# Substitutions in a minibinder against RecU

The target is the Holliday junction resolvase RecU from Bacillus.

Target sequence: MKKNNGLSLEHTINKSNEIYKQKSRALITKRSTPIQVLKSKGKQIISGLYAKKSTVDYEGIYNGYAVAFEAKSTINSSSFPLKNIYEHQISYLEQAEKMGALCFFLLEFRTLNIVYLMPFKVVHGYIKRAQQGYRKSIPLNECNLYGYKVCNQKEIPLDYLPYVDELINDQKYS

Starting minibinder: SEDDAVLDAYLALGPDDPFVRLMSHVGRTPAERKFRQLRAEGKSPREARLALAEWALNSPAVSPENLPEARRLYEAIAAE

Predicted starting complex, target first:
Amino acid sequence: MKKNNGLSLEHTINKSNEIYKQKSRALITKRSTPIQVLKSKGKQIISGLYAKKSTVDYEGIYNGYAVAFEAKSTINSSSFPLKNIYEHQISYLEQAEKMGALCFFLLEFRTLNIVYLMPFKVVHGYIKRAQQGYRKSIPLNECNLYGYKVCNQKEIPLDYLPYVDELINDQKYS
Amino acid sequence: SEDDAVLDAYLALGPDDPFVRLMSHVGRTPAERKFRQLRAEGKSPREARLALAEWALNSPAVSPENLPEARRLYEAIAAE
């Protein structure tokens, strides 16, 4: 099954997460964006703004571990721009990782039809370097070095959990 | 492979070994991938070990608060 048949990365992840739930492999959900109420009448919201998100899009439980991650896409074919990775996402993932959560990004290169599972620690390192004046992107070859290509499968559109297992193994043996 | 076995031997020297400690900041999988690259470039096992340590010191996986320790570990490795 190919991801770029008109389906967004979010839609593909949601499908995979539903299959994980149905098979009792993991319980991972997309979190809703809170609403800042500007005007109400009784219990009815008349107008509102989406509140600034203080967490990441995806959280859940897998094999006794808390899991937290964000998904991003680019049409760039040689590097992943850092501009769409927001400070609140980094702050949350850093805190979660310190508390024992498995934290990562799913980074999609749409034109290449490749998704990488990238450890949060590596993405955070690139962001810190960019803040010091270094490049503001992750080169594709660095994704191949530090990340894991997530293979499409017939039954699970984006089967990323085996690569979460690689993160667990790296932590245990590092 | 022979290269994986060589790296495994270096990583088996114990938790206090400077090379083992430096590699723990980077993670096993990236270290294995980089070591294979260095060996494929024609470096001897000893040369690849030192080049891998230098690469690890400069890795984004080493957080800023760990840079002083990573540099000390690299210097110990290079002095061997």
């Amino acid at each position: 099954m190919k991801k770029n048949n008109g389906l967004s990365l979010e839609h593909t992840i949601n499908k995979s997460n539903e299959i994980y739930k149905q098979k009792s492999r993991a319980l991972i959900t997309k979190r809703s964006t809170p609403i800042q109420v500007l005007k109400s009448k009784g219990k009815q919201i008349i107008s509102g703004l989406y509140a600034k998100k203080s967490t990441v899009d995806y959280e859940g439980i897998y094999n006794g571990y808390a899991v937290a991650f964000e998904a991003k896409s680019t049409i760039n074919s040689s590097s992943f721009p850092l501009k769409n990775i927001y400070e609140h996402q980094i702050s949350y993932l850093e805190q979660a990782e310190k508390m024992g959560a498995l934290c990562f990004f799913l980074l999609e290169f749409r034109t290449l039809n490749i998704v990488y599972l990238m450890p949060f620690k590596v993405v955070h390192g690139y962001i810190k370097r960019a803040q010091q004046g270094y490049r503001k992107s992750i080169p594709l070859n660095e994704c191949n070095l530090y990340g894991y290509k997530v293979c499409n499968q017939k039954e699970i559109p984006l089967d990323y959990l085996p690569y979460v297992d690689e993160l667990i193994n790296d932590q245990k043996y590092s | 492979s022979e290269d994986d076995a060589v790296l495994d031997a270096y990583l088996a020297l114990g938790p206090d070994d400077p090379f083992v400690r430096l590699m723990s900041h980077v993670g096993r999988t990236p270290a294995e991938r980089k070591f294979r690259q260095l060996r494929a470039e024609g470096k001897s096992p000893r040369e690849a070990r030192l080049a891998l340590a230098e690469w690890a010191l400069n890795s984004p996986a080493v957080s800023p608060e760990n840079l002083p320790e990573a540099r000390r570990l690299y210097e110990a490795i290079a002095a061997e």

Every structure and binding outcome here comes from computation, not measurement.

## Arg33Met

We begin with Arg33Met in the binder's third helix, and predicted binding is much weaker. The arginine hydrogen-bonds to the target backbone at Asn144, Leu145 and Gly147. Methionine's side chain cannot donate such bonds, which may be why this variant has no reliable placement on RecU. We keep the starting design.

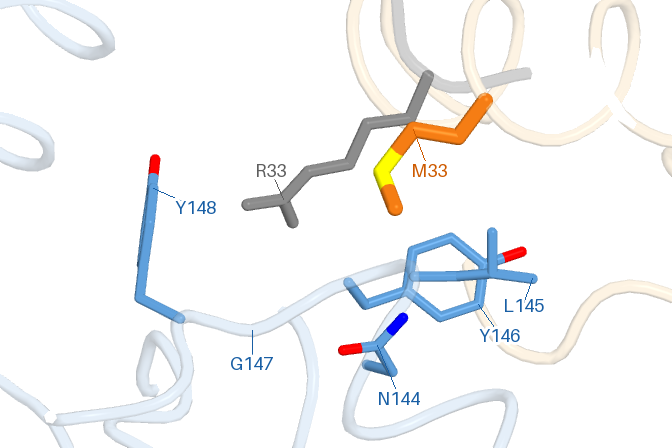
Arg33Met is shown with the old side chain in gray, the new one in orange and target residues Asn144 to Tyr148 in blue. In every panel, a dashed line is a polar contact in that particular model; only those that persist from model to model count as bonds in the text.

## Gly27Asn

Gly27Asn, in a binder loop, weakens predicted binding. The glycine has no lasting partner, whereas asparagine touches target Pro119 and hydrogen-bonds to target Asp170. Meanwhile, binder Arg33 and Trp55 both lose their packing against target Leu145. The new contacts seem to cost more than they bring, and glycine stays.

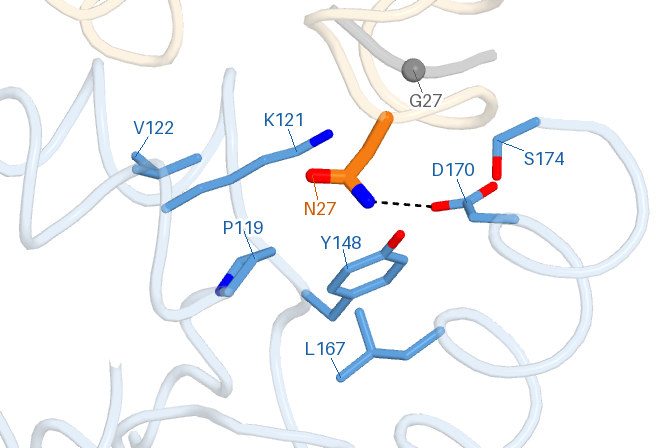
Gly27Asn appears with nearby target residues, including Pro119, Tyr148 and Asp170.

## Ala61Met

With Ala61Met, in the loop after the binder's fourth helix, predicted binding is stronger. Alanine only grazes target Lys121 and Val122, while methionine rests against both and reaches target Tyr146. A few contacts elsewhere disappear, but the long, flexible side chain probably compensates by covering nonpolar surface. This variant becomes the running best.

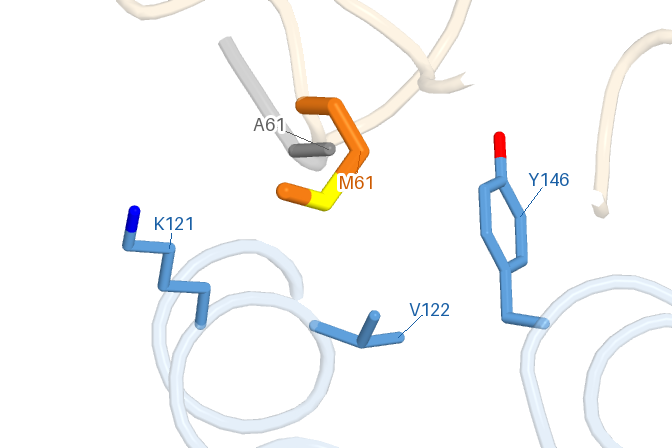
Ala61Met is drawn beside target Lys121, Val122 and Tyr146.

## Met23Leu and Pro64Glu

Next we pair Met23Leu in the second helix with Pro64Glu in the fifth, and predicted binding strengthens. Neither residue at position 23 keeps any contact with RecU. Glu64 turns the proline's faint touch on target Gln132 into a hydrogen bond, and binder Val62 gains a backbone hydrogen bond with target Arg129. The glutamate offers the more visible explanation, but we cannot separate the two substitutions. Both carry forward.

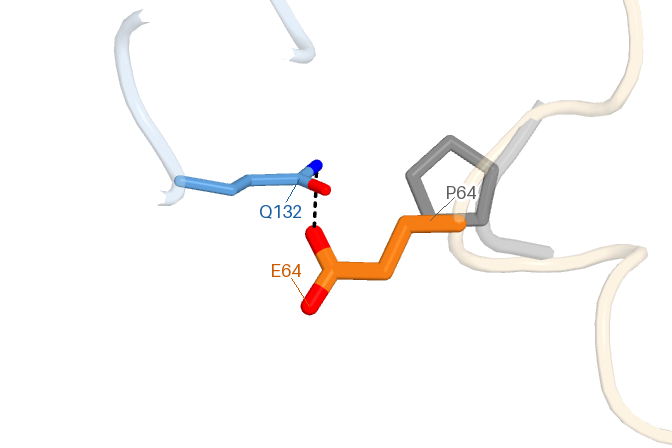
Pro64Glu is shown with target Gln132.

## Met61Ala

Met61Ala returns that loop position to alanine, and predicted binding is weaker. The packing against target Lys121, Val122 and Tyr146 largely vanishes. Hydrogen bonds go too, from binder Gln37, Trp55 and Val62 to target Asn141, Glu142 and Arg129, respectively. Although some starting contacts return, we now see methionine favored over alanine in two backgrounds, and it stays.

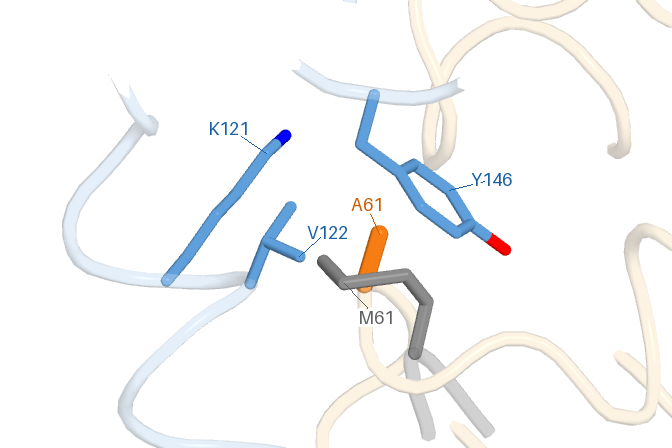
Met61Ala appears alongside target Lys121, Val122 and Tyr146.

## Trp55Phe and Ala76Glu

Combining Trp55Phe in the fourth helix with Ala76Glu in the fifth gives weaker predicted binding. Phenylalanine still lies against target Leu145 and Tyr146, but it lacks the ring NH that tryptophan offers to target Glu142. That lost hydrogen bond is a plausible cause. Position 76 has no stable target contact either way, though it could affect the binder's fold. Neither substitution is kept.

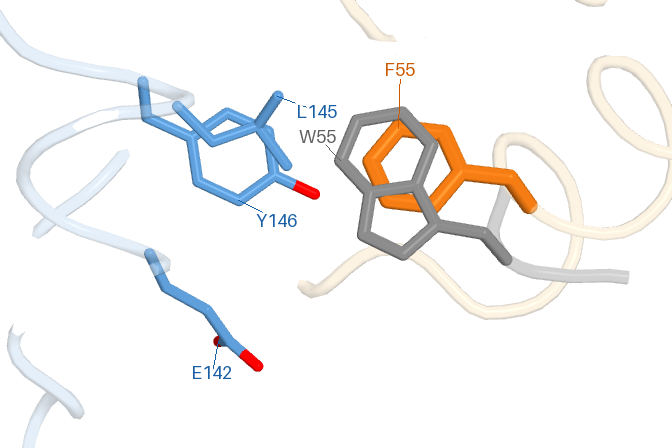
Trp55Phe is drawn with target Glu142, Leu145 and Tyr146.

## Gln37His and Asn58Asp

For Gln37His in the third helix together with Asn58Asp in the fourth, predicted binding is far weaker. Histidine gives up the glutamine's hydrogen bond to target Asn141. Asp58 keeps the backbone bond with target Arg129, but binder Trp55 and Val62 lose their hydrogen bonds to RecU. Either substitution could be unsettling this polar network, and the running best stands.

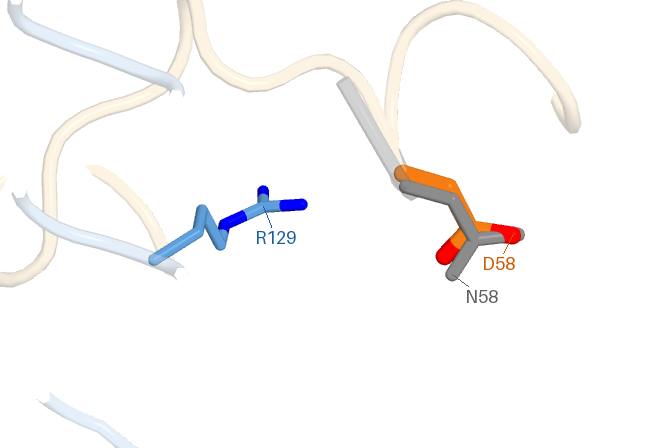
Asn58Asp is shown next to target Arg129.

## Asn58Asp and Pro60Leu

Asn58Asp now comes with the loop substitution Pro60Leu, and predicted binding weakens sharply. In the running best, Pro60 nestles against Gly125 and Tyr126 on a target helix. Leucine may fit poorly there, or leave the loop less rigid. However, this variant yields no trustworthy complex to inspect, and Asp58 may share the blame. Both are dropped.

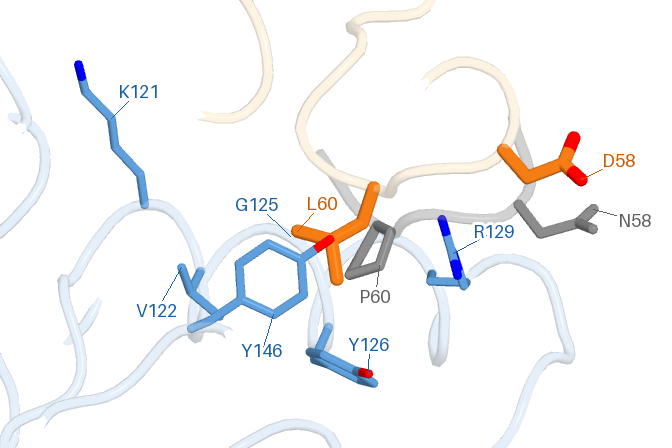
Pro60Leu and Asn58Asp appear with target residues including Gly125, Tyr126 and Arg129.

## Arg33Ala

Trimming the third-helix arginine with Arg33Ala makes predicted binding much weaker. Alanine scarcely reaches target Leu145, and the hydrogen bonds to the target backbone are gone. As with methionine, the likely problem is that the side chain has nothing to donate to those carbonyl oxygens. Arginine remains.

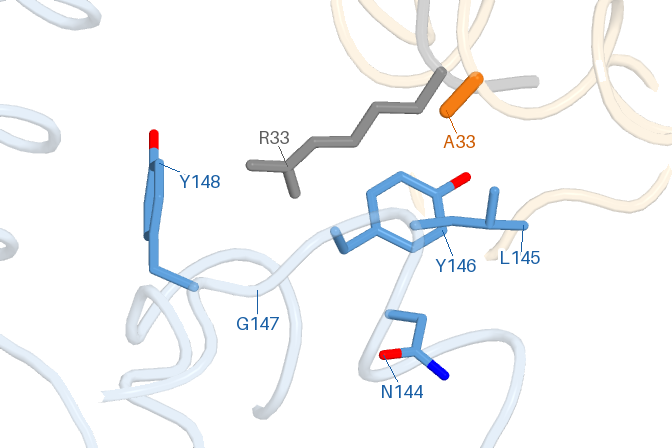
Arg33Ala is drawn against the target stretch from Asn144 to Tyr148.

## Pro45Arg and Leu57Phe

Pro45Arg and Leu57Phe both sit in the fourth helix, and together they give stronger predicted binding. Neither new side chain holds a contact with RecU, and the leucine's glancing touch on target Arg129 is lost. Binder Pro60, however, now leans on that arginine. The pair may act through the helix and its following loop, but the contacts do not settle the matter. This variant is the new running best.

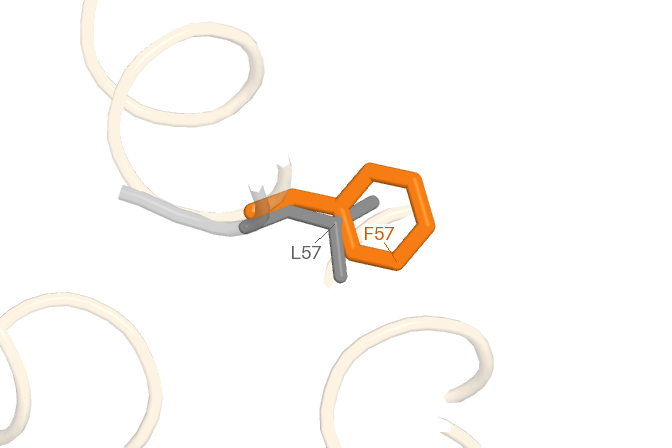
Leu57Phe is shown with no target residue near enough to draw.

## Pro30Val and Gln37Leu

When the third helix takes Pro30Val and Gln37Leu, predicted binding is weaker. Valine meets target Tyr146, as proline does. Leucine trades the hydrogen bond with target Asn141 for nonpolar contact with target Leu145, and binder Arg33 loses its bond to the backbone of target Asn144. Extra packing apparently does not repay those polar losses, though neither substitution is tested alone. We leave both behind.

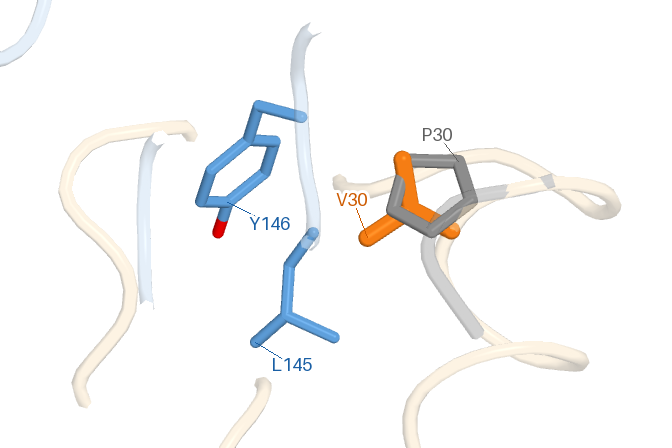
Pro30Val appears beside target Leu145 and Tyr146.

## Val62Gln

The loop substitution Val62Gln yields weaker predicted binding. Its backbone hydrogen bond with target Arg129 survives, so the contacts do not explain the result. Perhaps the branched valine supports the loop's shape better than a flexible, polar glutamine. Valine stays.

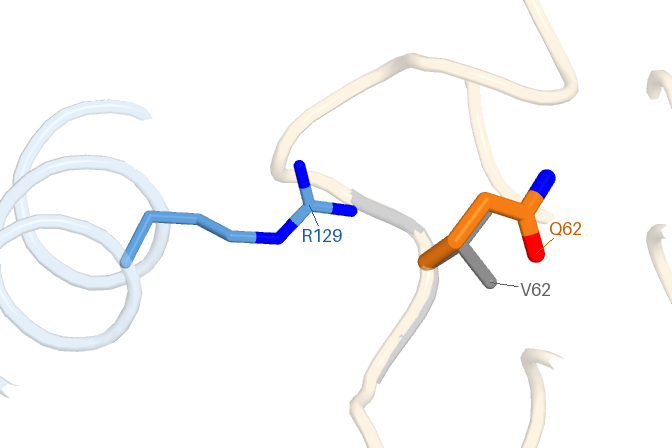
Val62Gln is drawn with target Arg129.

## Val26Phe and Pro60Gly

With Val26Phe in the second helix and Pro60Gly in the loop, predicted binding is far weaker. In the running best, Val26 touches target Tyr146, while Pro60 lies against target Gly125, Tyr126 and Arg129. The variant cannot be placed on RecU with confidence. Phenylalanine may crowd the tyrosine, glycine may loosen the loop, or both may happen. Neither carries forward.

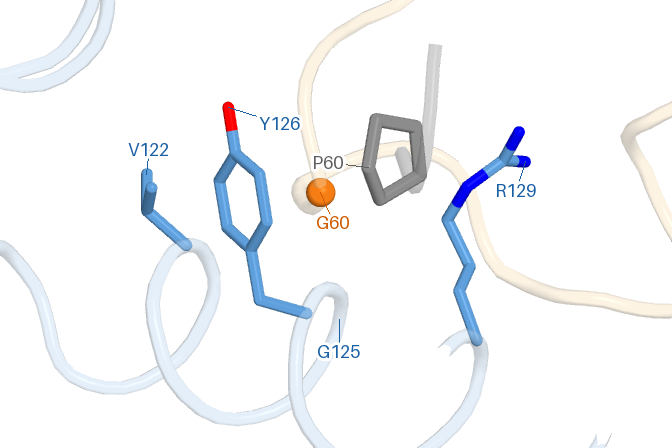
Pro60Gly is shown among target Val122, Gly125, Tyr126 and Arg129.

## Arg33Leu and Glu64Asp

Arg33Leu in the third helix, paired with Glu64Asp in the fifth, greatly weakens predicted binding. The shorter aspartate still hydrogen-bonds to target Gln132. Leucine preserves contact with target Leu145 but none of the arginine's bonds to the target backbone. Given the single substitutions at position 33, that loss is the likelier cause. The running best is unchanged.

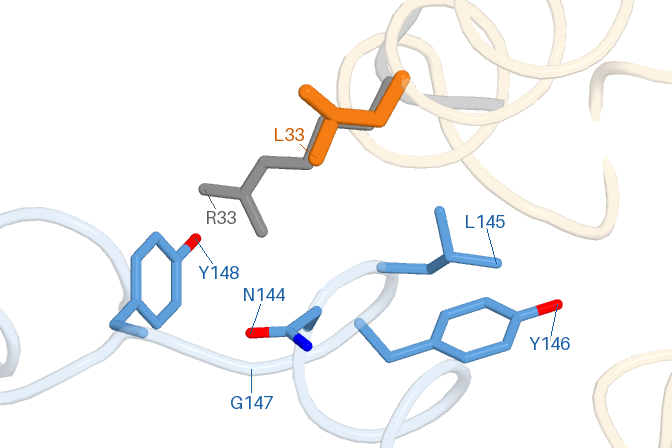
Arg33Leu appears with target residues Asn144 through Tyr148.

## Ala56Val and Ser59Asp

Now take Ala56Val in the fourth helix and Ser59Asp in the adjoining loop: predicted binding is much weaker. Position 56 has no regular target partner before or after. Asp59 retains the serine's hydrogen bonds with target Arg129 and Tyr146, but brings a negative charge close to target Glu142. Repulsion is a reasonable explanation, although the bulkier valine could also strain its helix. We keep neither.

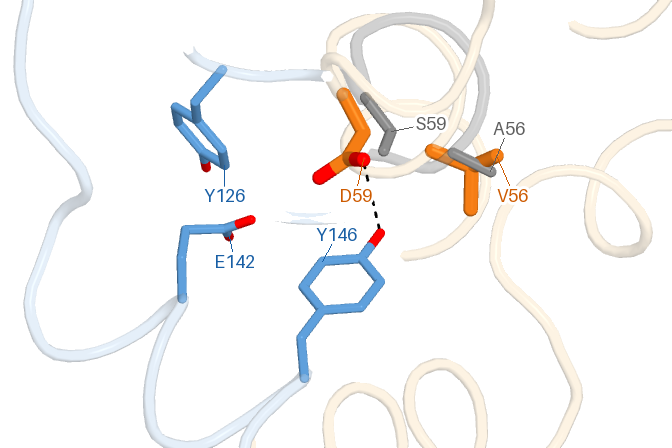
Ser59Asp and Ala56Val are drawn with target Tyr126, Glu142 and Tyr146.

## Met61Tyr

Met61Tyr puts an aromatic ring in the loop, and predicted binding is far weaker. Tyrosine touches the same target residues as methionine: Lys121, Val122 and Tyr146. Around it, though, some new contacts form while binder Gln37, Trp55 and Ser59 lose their respective hydrogen bonds to target Asn141, Glu142 and Tyr146. The rigid ring seems to fit only by shifting the interface, and methionine remains.

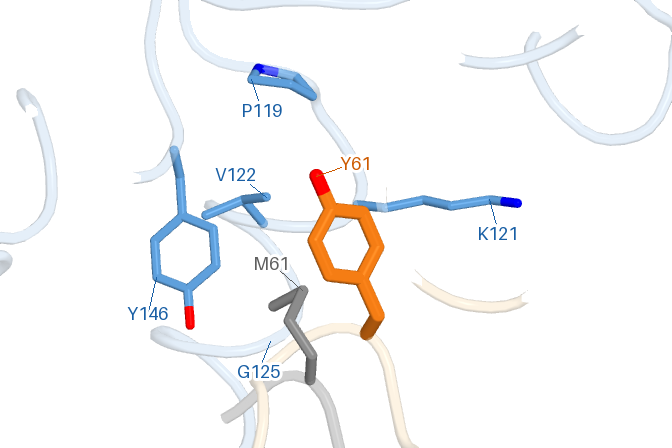
Met61Tyr is shown with target residues including Lys121, Val122 and Tyr146.

## Met23Leu, Pro45Arg, Leu57Phe, Ala61Met and Pro64Glu together

The overall best design carries these five substitutions. Its predicted binding is much stronger than that of the starting design, and its interface is modelled with confidence.

Final sequence: SEDDAVLDAYLALGPDDPFVRLLSHVGRTPAERKFRQLRAEGKSRREARLALAEWAFNSPMVSEENLPEARRLYEAIAAE

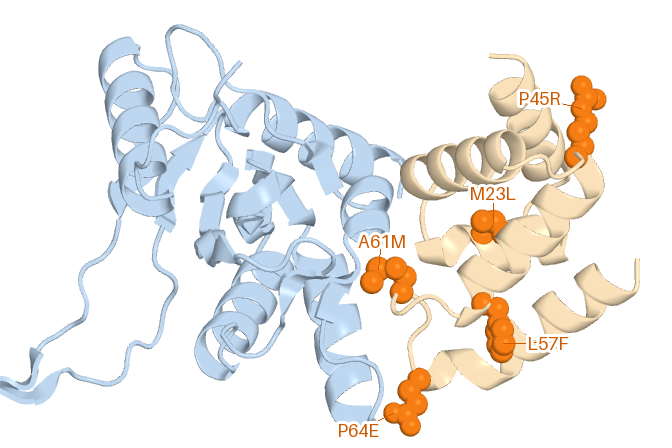
The whole final complex shows the target in pale blue and the binder in pale orange, with side chains that differ from the start as orange spheres.

So what does RecU want from a binder? The predictions most clearly favor arginine at binder position 33, donating hydrogen bonds to the target backbone at Asn144, Leu145 and Gly147. At position 61 they favor a flexible, nonpolar methionine against target Lys121, Val122 and Tyr146, where alanine appears too small and tyrosine too bulky.

Paired substitutions suggest, less firmly, keeping binder Gln37 and Trp55 as hydrogen-bond partners for target Asn141 and Glu142, and compact binder Val26 and Pro30 beside target Tyr146. In the binder loop whose backbone engages target Arg129, the favored designs have a small, neutral Ser59, a rigid Pro60 and a branched Val62, followed by Glu64 reaching target Gln132.

The predictions argue against nonpolar replacements for binder Arg33 and, more tentatively, against negative charge near target Glu142. They also caution against adding a contact at the expense of the packing and hydrogen bonds already in place.